Nanobody variants against a Patescibacteria triosephosphate isomerase

The nanobody covers a mostly helical patch on triosephosphate isomerase from the Patescibacteria group. Leucine, isoleucine, methionine and valine side chains lie there among charged residues, bordered by loops.

Target sequence: MHDGHIIIGNWKMNLDAFASRALADELRKKLAGIRLAPNLEVVVCPSYDALASVGEALSGSALQLGAQDVFWQEKGAYTGEISASMLAALGVRLVIVGHSERRTHLHETDELVNMKVKAALSQGMTPVLCVGETYDERRIGHTELILMRQVVEGLKGITLGPDNKLVIAYEPVWVIGTGQAIDPAQAERAIQVIRQSLIDLYPPATIATQIRVIYGGSVDPGNIANYTTIPGIRGVLVGAASIHAENFIKLLASFT

Starting nanobody: EVQLLESGGGEVQPGGSLRLSCAASGFTVSDYWMSWYRQAPGKQREWVSTISRGGFTFYAESVKGRFTISRDNAKNTLYLQMSSLRAEDTAVYYCAKLDPSSTYLLESSFSWGQGTLVTVKP

Predicted complex (target, then binder):
């Protein structure tokens, strides 16, 4: 049974390695005084340059280490890339794949995203497959179609073994980075489309025990309950609020 | 070299049925996401239905339960079976092939046919 919530802090390109270590230390210190829900998973995702240091800072705490990207090849002439086995060796348990910012700025296609999902699963890491419509796609009525394609193509040919876990994060791309929140009813509709696509791909038991769908739009302590109470939502992917220890702790406390 | 040729449009009474066909050449229909779109006069082109490479079918809410998308791989042809037609279904219907390299789903992300007119009499 995998009905617990997951909270993922995506630090993006906001903190250098020193600041990343300091934030990790501060989060660990603050969490020592808080009793979290027993099945709540909490992951922070620093940039590559901070993974080792943050991983050391989180040792022995309830916080898990995640990465913001992964490359699909195990090794070779891929200057600048980091493989899934390299991340696993640093204690990375979870990896963000297909984030809207990478689709936008790095031109990641569904084919590349699919290969990255496979690579993460091969090392026992949990991929967080990000899906979502842009403003232009929404404006011309393509929200449902893009969500269906990104789920189906991102998971093409992937069978989940019994120990594999998968997260799907809905990012309403037209509000990512703006601080604006979408109407919870719009989020609920997007989640229904994503879940229907999963039902088309996997047996009900696999979905119920191995796949979580989460909300990846703008959240803060004041609005998070509007999204986490949506049927079928099992967590959030947090950007800006995750790099401020007090705000992130408040978000975590909302699940206790 | 990629061509999409729609046919099967025409006039029909409310409650009637039509089957649209899209004969494809220059590619194999089952290797791509294939869609039907429609455009009523003065309106934006709107999504109607899609079939994935794996054969999963998706429908706009306005046509769900009335329209069925399918393909015949031997004939390399996409179909749209339309039933219980209403006046608001009057439009030019387009067959579309999704470019698999497109990150976004914009009109430029598709190869489009020329369209076939469906008229449901008031």
């Amino acid at each position: 049974m995998h009905d617990g919530h997951i909270i993922i802090g995506n630090w993006k390109m906001n903190l250098d390695a020193f600041a990343s270590r300091a934030l990790a230390d501060e989060l660990r210190k603050k969490l020592a005084g808080i009793r979290l829900a027993p099945n709540l998973e909490v992951v922070v995702c620093p940039s590559y340059d901070a993974l080792a240091s943050v991983g050391e800072a989180l040792s022995g705490s309830a916080l898990q280490l995640g990465a913001q990207d992964v490359f699909w090849q195990e090794k070779g002439a891929y200057t600048g890339e980091i493989s899934a086995s390299m991340l696993a060796a640093l204690g990375v348990r979870l990896v963000i794949v297909g984030h809207s910012e990478r689709r936008t700025h790095l031109h990641e296609t569904d084919e590349l995203v699919n290969m990255k999902v496979k690579a993460a699963l091969s090392q026992g890491m949990t991929p967080v497959l990000c899906v979502g419509e842009t403003y232009d796609e929404r404006r011309i009525g393509h929200t449902e179609l893009i969500l269906m394609r990104q789920v189906v193509e991102g998971l093409k040919g992937i069978t989940l073994g019994p120990d594999n876990k998968l997260v799907i994060a809905y990012e309403p791309v037209w509000v990512i980075g703006t601080g604006q929140a979408i109407d919870p009813a719009q989020a609920e509709r997007a989640i229904q489309v994503i879940r229907q696509s999963l039902i088309d791909l996997y047996p009900p038991a696999t979905i119920a025990t191995q796949i979580r769908v989460i909300y990846g739009g703008s959240v803060d302590p004041g609005n998070i309950a509007n999204y986490t109470t949506i049927p079928g939502i099992r967590g959030v992917l947090v950007g800006a609020a995750s790099i401020h220890a007090e705000n992130f702790i408040k978000l975590l406390a909302s699940f206790t | 070299e990629v061509q999409l040729l729609e046919s099967g449009g025409g006039e029909v009474q409310p409650g009637g049925s039509l089957r649209l066909s899209c004969a494809a050449s220059g590619f194999t229909v089952s290797d791509y996401w294939m869609s039907w779109y429609r455009q009523a006069p003065g309106k934006q082109r709107e999504w109607v239905s899609t079939i994935s490479r794996g054969g999963f079918t998706f429908y706009a809410e306005s046509v769900k339960g009335r329209f069925t998308i399918s393909r015949d791989n031997a004939k390399n042809t996409l179909y749209l079976q339309m039933s219980s037609l209403r006046a608001e279904d009057t439009a030019v219907y387009y067959c579309a092939k999704l470019d698999p390299s497109s990150t976004y789903l914009l009109e430029s992300s598709f190869s489009w046919g020329q369209g076939t007119l469906v008229t449901v009499k008031p």

Numbering runs sequentially along each chain and follows no antibody scheme. Nothing here is measured: all structures and binding effects are computational predictions.

Trial 1 puts W33Y and T50M in the binder: likely a poorer binder than the starting design, which remains the current lead. Binder Trp33, in CDR1, lies against target Met148, Arg149, Val152 and Glu153 and hydrogen-bonds to the last. Thr50, in CDR2, touches target Leu145. The variant has no reliable pose, so its contacts cannot show which mutation is responsible.

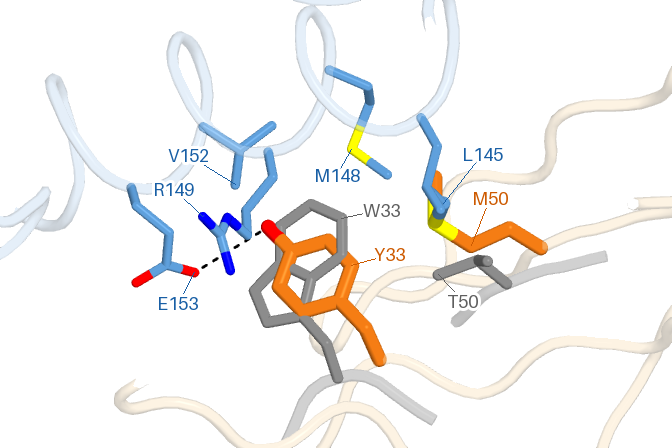
W33Y and T50M near target Leu145, Met148 and Glu153, with old side chains gray, new ones orange and target residues blue. Here and below, any dashes link polar atoms that lie close in one sampled model; some don't hold up in repeat predictions, and the text doesn't count them.

Trial 2 is Y104S, and predicted binding is down. Tyr104, in the binder's CDR3, rests on target Thr134 and Glu137 and hydrogen-bonds to target Thr104. The serine variant cannot be placed with confidence. Serine keeps a hydroxyl but presumably lacks the ring's reach and surface.

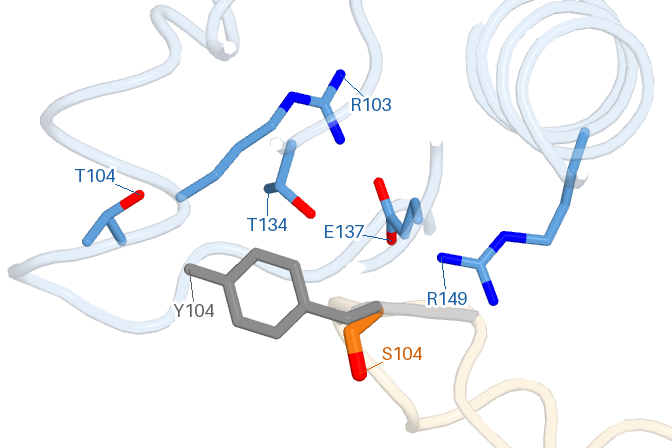
Y104S beside target Thr104, Thr134 and Glu137.

In trial 3, the binder bearing W33Y alone is expected to engage the target about as tightly as the current lead. Tyrosine keeps the contact with target Arg149 and the hydrogen bond to Glu153, but gives up Met148 and Val152. A smaller aromatic donor seems adequate, which points to T50M or the pairing as the problem in trial 1. Trp33 stays.

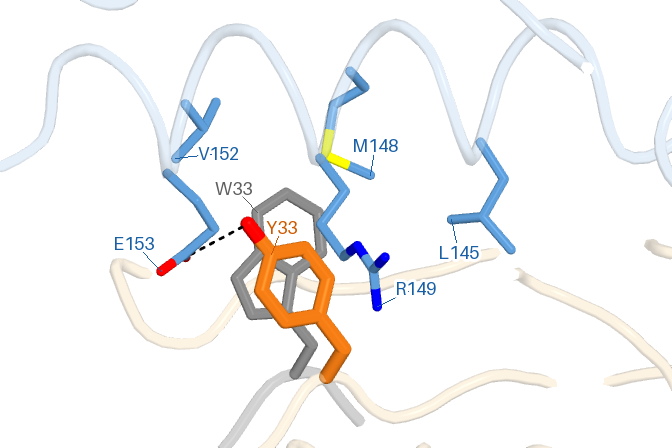
W33Y with target Met148, Arg149, Val152 and Glu153.

The short version for trial 4, F58V: likely much better binding. Both side chains at this CDR2 position touch target Met148. Elsewhere, binder Glu61 gains a salt bridge to target Arg189, while binder Trp47 loses its contact with Met148. The local contacts do not explain so large a gain, though removing the ring may let the nanobody settle differently. This variant becomes the current lead.

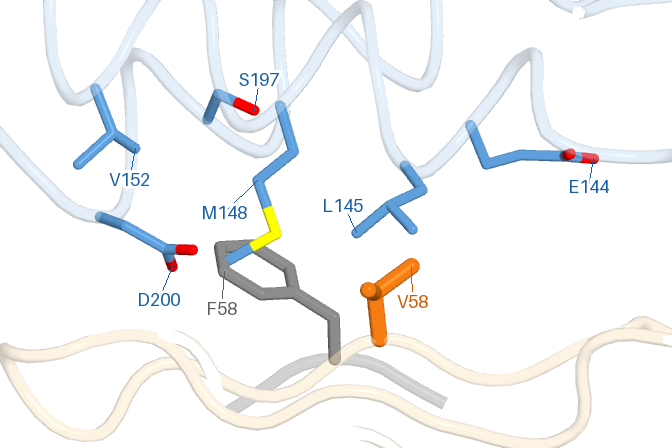
F58V near target Glu144, Leu145 and Met148.

In trial 5, the predicted affinity of the R53L and L98D variant comes out far behind the current lead. Binder Arg53, in CDR2, forms a salt bridge with target Glu153, despite the like charge of target Lys156 nearby. Leu98, in CDR3, only grazes target Arg149. No dependable pose emerges. Losing the salt bridge and partly burying a carboxylate are both plausible costs.

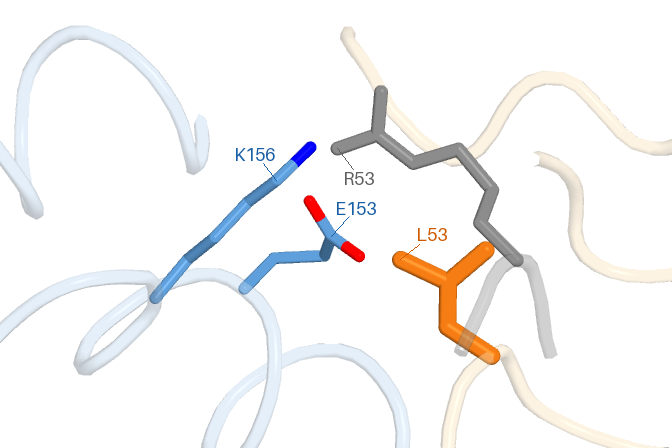
R53L beside target Glu153 and Lys156.

For trial 6, F56Q, the computed effect on binding is essentially null. Binder Phe56, in CDR2, sits against target Met148, Asp200 and Leu201, whereas glutamine just brushes these and Val152. The ring's packing apparently adds little. The current lead is unchanged.

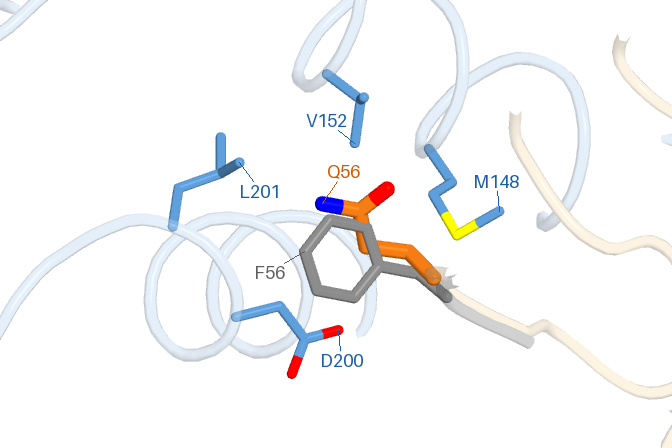
F56Q among target Met148, Val152, Asp200 and Leu201.

Trial 7 puts Y104R and L106T in CDR3: likely a far poorer binder than the current lead. Arg104 retains the contacts with target Thr134 and Glu137, adding a salt bridge to Glu137 and a hydrogen bond to the Gly132 backbone. Thr106, however, loses leucine's contact with target Asp136. Binder Leu105 now leans on target His142 but loses its backbone hydrogen bond there and its contact with Arg149. The bridge from binder Glu61 to target Arg189 also goes. The new polar contacts may come at the price of a displaced loop.

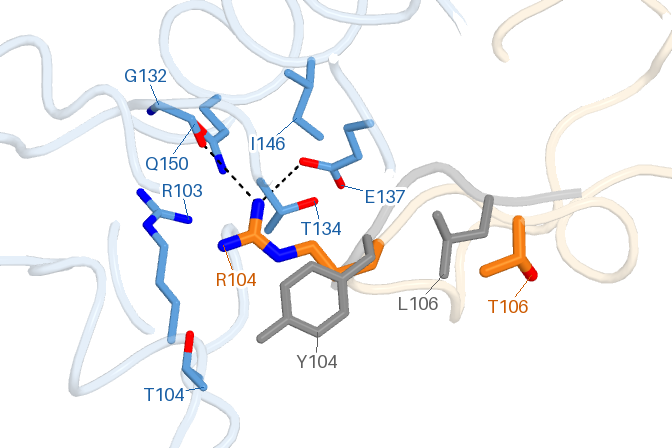
Y104R and L106T with target Gly132, Thr134 and Glu137.

The call for trial 8, W33V, is that predicted binding is sharply down. In the current lead, binder Trp33 spans target Leu145, Met148, Arg149, Val152 and Glu153. The valine variant finds no convincing placement. Since tyrosine is tolerated, the likely need is for a broad ring that can also donate a hydrogen bond to Glu153.

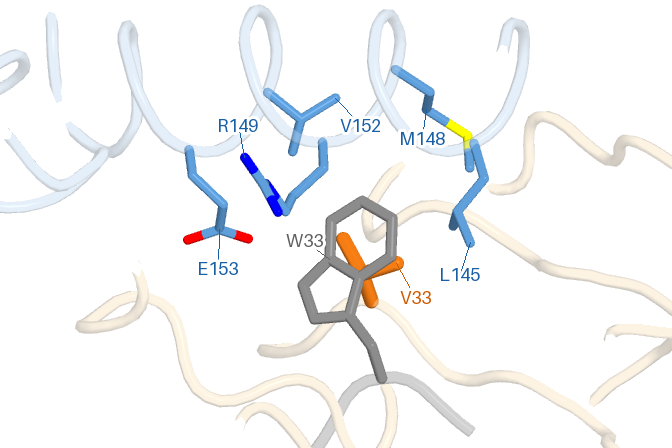
W33V facing target Leu145, Met148, Arg149, Val152 and Glu153.

In trial 9, the binder bearing Y104G is predicted to hold the target far less tightly than the current lead does. Glycine removes the side chain that covers target Thr134 and Glu137, and the binding mode becomes uncertain. As with serine, lost ring packing is a probable cause, and glycine may also loosen CDR3.

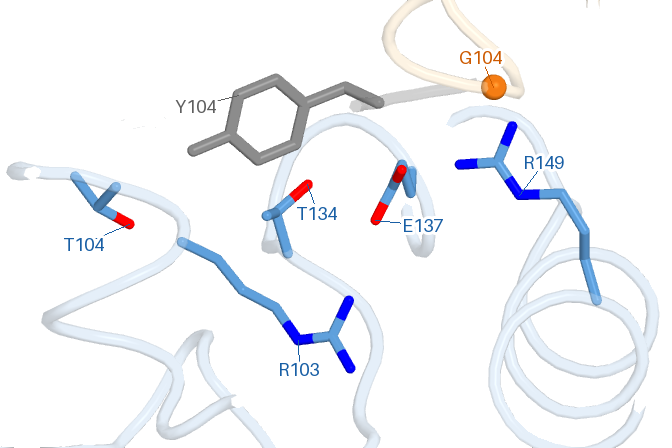
Y104G laid onto the earlier design's pose, near target Thr104, Thr134 and Glu137.

Trial 10, L98E with Y104N, in short: likely worse binding. Binder Glu98 turns a glancing contact with target Arg149 into packing and a salt bridge. Asn104 loses target Thr134 and hardly reaches Glu137, and binder Thr103 loses its backbone hydrogen bond to Arg149. Binder Val58 and Leu106 pick up target Glu144 and Glu137, respectively. The result fits the other Tyr104 replacements, although neither mutation is tested alone.

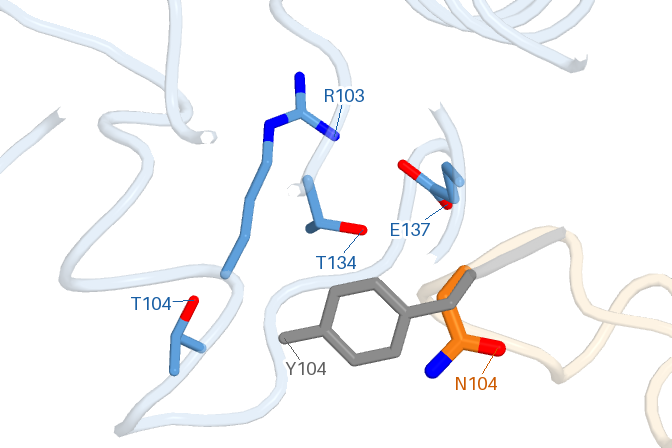
Y104N near target Arg103, Thr104, Thr134 and Glu137.

In trial 11, the modelled affinity of the F56Q and S102A variant comes out ahead of the current lead. Gln56 keeps target Met148 and Asp200 but not Leu201. Ala102, in CDR3, makes the same backbone hydrogen bond to target Arg149 as serine, a bond that needs no hydroxyl. Binder Arg53 gains packing against target Lys156, while binder Leu106 leaves Asp136. F56Q alone is neutral, suggesting that S102A or the combination helps, but the contacts give no clear reason. Both mutations carry forward.

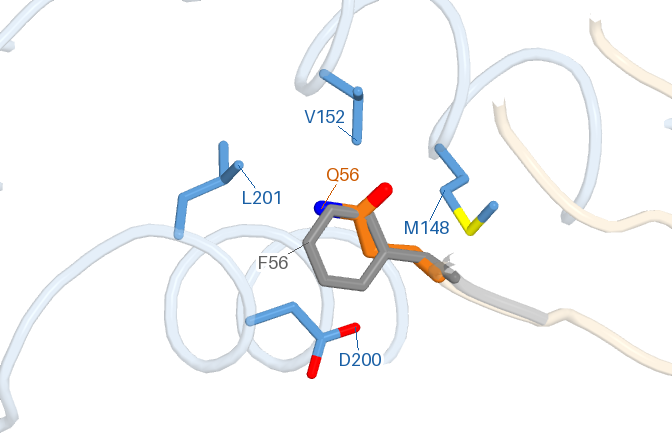
F56Q beside target Met148, Asp200 and Leu201.

For trial 12, V58L with T103I, the computed effect on binding is favorable. Where valine touches only target Met148, Leu58 also reaches Glu144 and Leu145. Ile103, in CDR3, keeps the backbone hydrogen bond to target Arg149 and adds packing against the target loop residues His107, Glu108 and Thr109. Binder Leu106 regains target Asp136. Both larger aliphatic side chains plausibly fill spare room, and their shares cannot be separated. Both join the current lead.

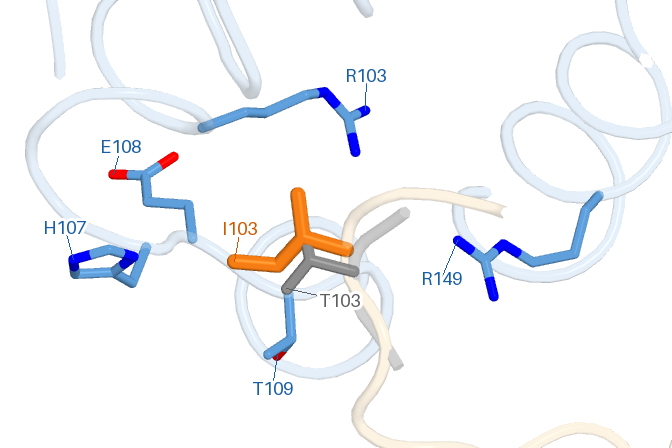
T103I with target His107, Glu108, Thr109 and Arg149.

Trial 13 introduces L58Y and L105Y: likely a much poorer binder than the current lead. Binder Leu105 nestles against target Leu145, Ile146 and Arg149 while its backbone hydrogen-bonds to Glu137 and His142. Binder Leu58 lies on the same target helix. The variant has no trustworthy pose, and either ring could crowd a site that suits leucine.

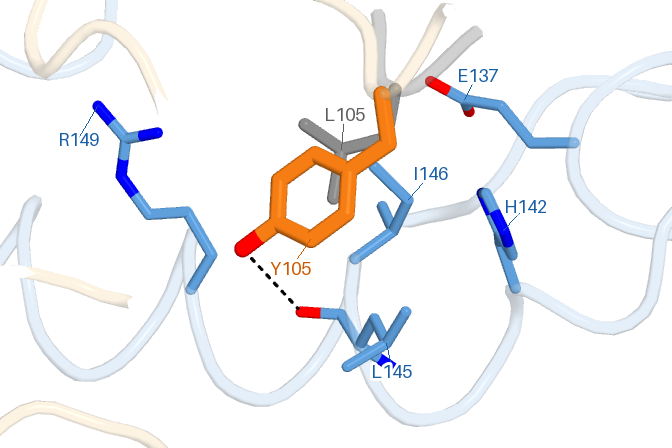
L105Y among target Glu137, His142, Leu145, Ile146 and Arg149.

Trial 14 is L106I, and predicted binding is about flat. Binder Leu106 rests on target Asp136, whereas isoleucine only skims Ile140. This contact seems peripheral, and leucine stays.

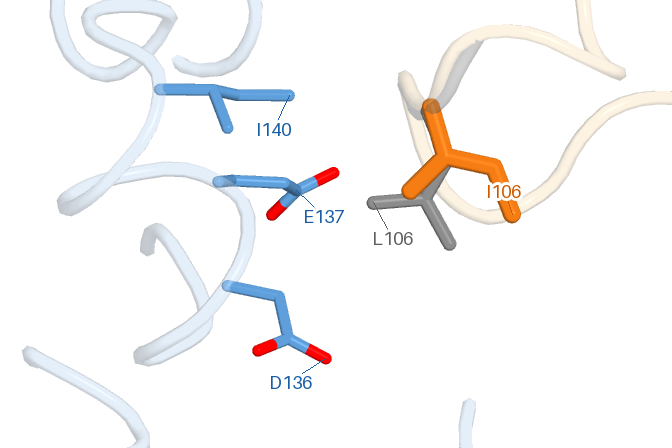
L106I near target Asp136, Glu137 and Ile140.

The best design overall comes from trial 12. It differs from the start by F56Q, F58L, S102A and T103I, and is predicted to bind far better, with a confidently modelled interface.

Final nanobody: EVQLLESGGGEVQPGGSLRLSCAASGFTVSDYWMSWYRQAPGKQREWVSTISRGGQTLYAESVKGRFTISRDNAKNTLYLQMSSLRAEDTAVYYCAKLDPSAIYLLESSFSWGQGTLVTVKP

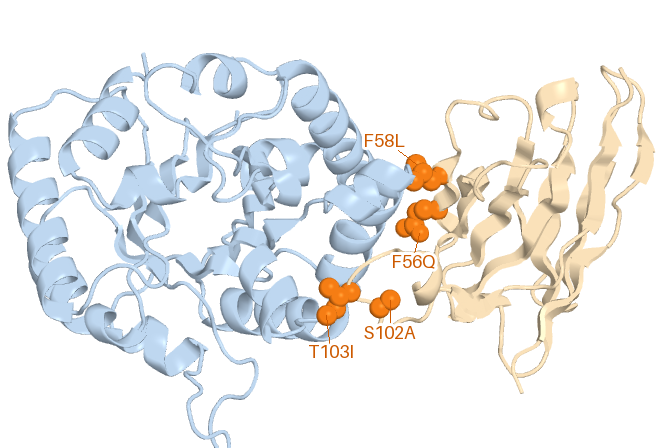
The whole final complex, with the target pale blue, the binder pale orange and side chains that differ from the start as orange spheres.

The predictions favor a binder that covers the target helix from Glu144 to Glu153 and lays CDR3 against Glu137, His142 and Arg149. On the binder, they favor a hydrogen-bonding aromatic at 33, tyrosine at 104, and valine or leucine at 58. Paired mutations give less direct support to Thr50, Arg53 with its salt bridge, Ala102, Ile103, and Leu105 with its packing and backbone hydrogen bonds. Position 56 accepts phenylalanine or glutamine, and 106 leucine or isoleucine.

The predictions disfavor small side chains at binder positions 33 and 104, and probably an aromatic ring at 58. They also caution against trading existing packing and backbone hydrogen bonds for a new salt bridge to target Glu137 or Arg149.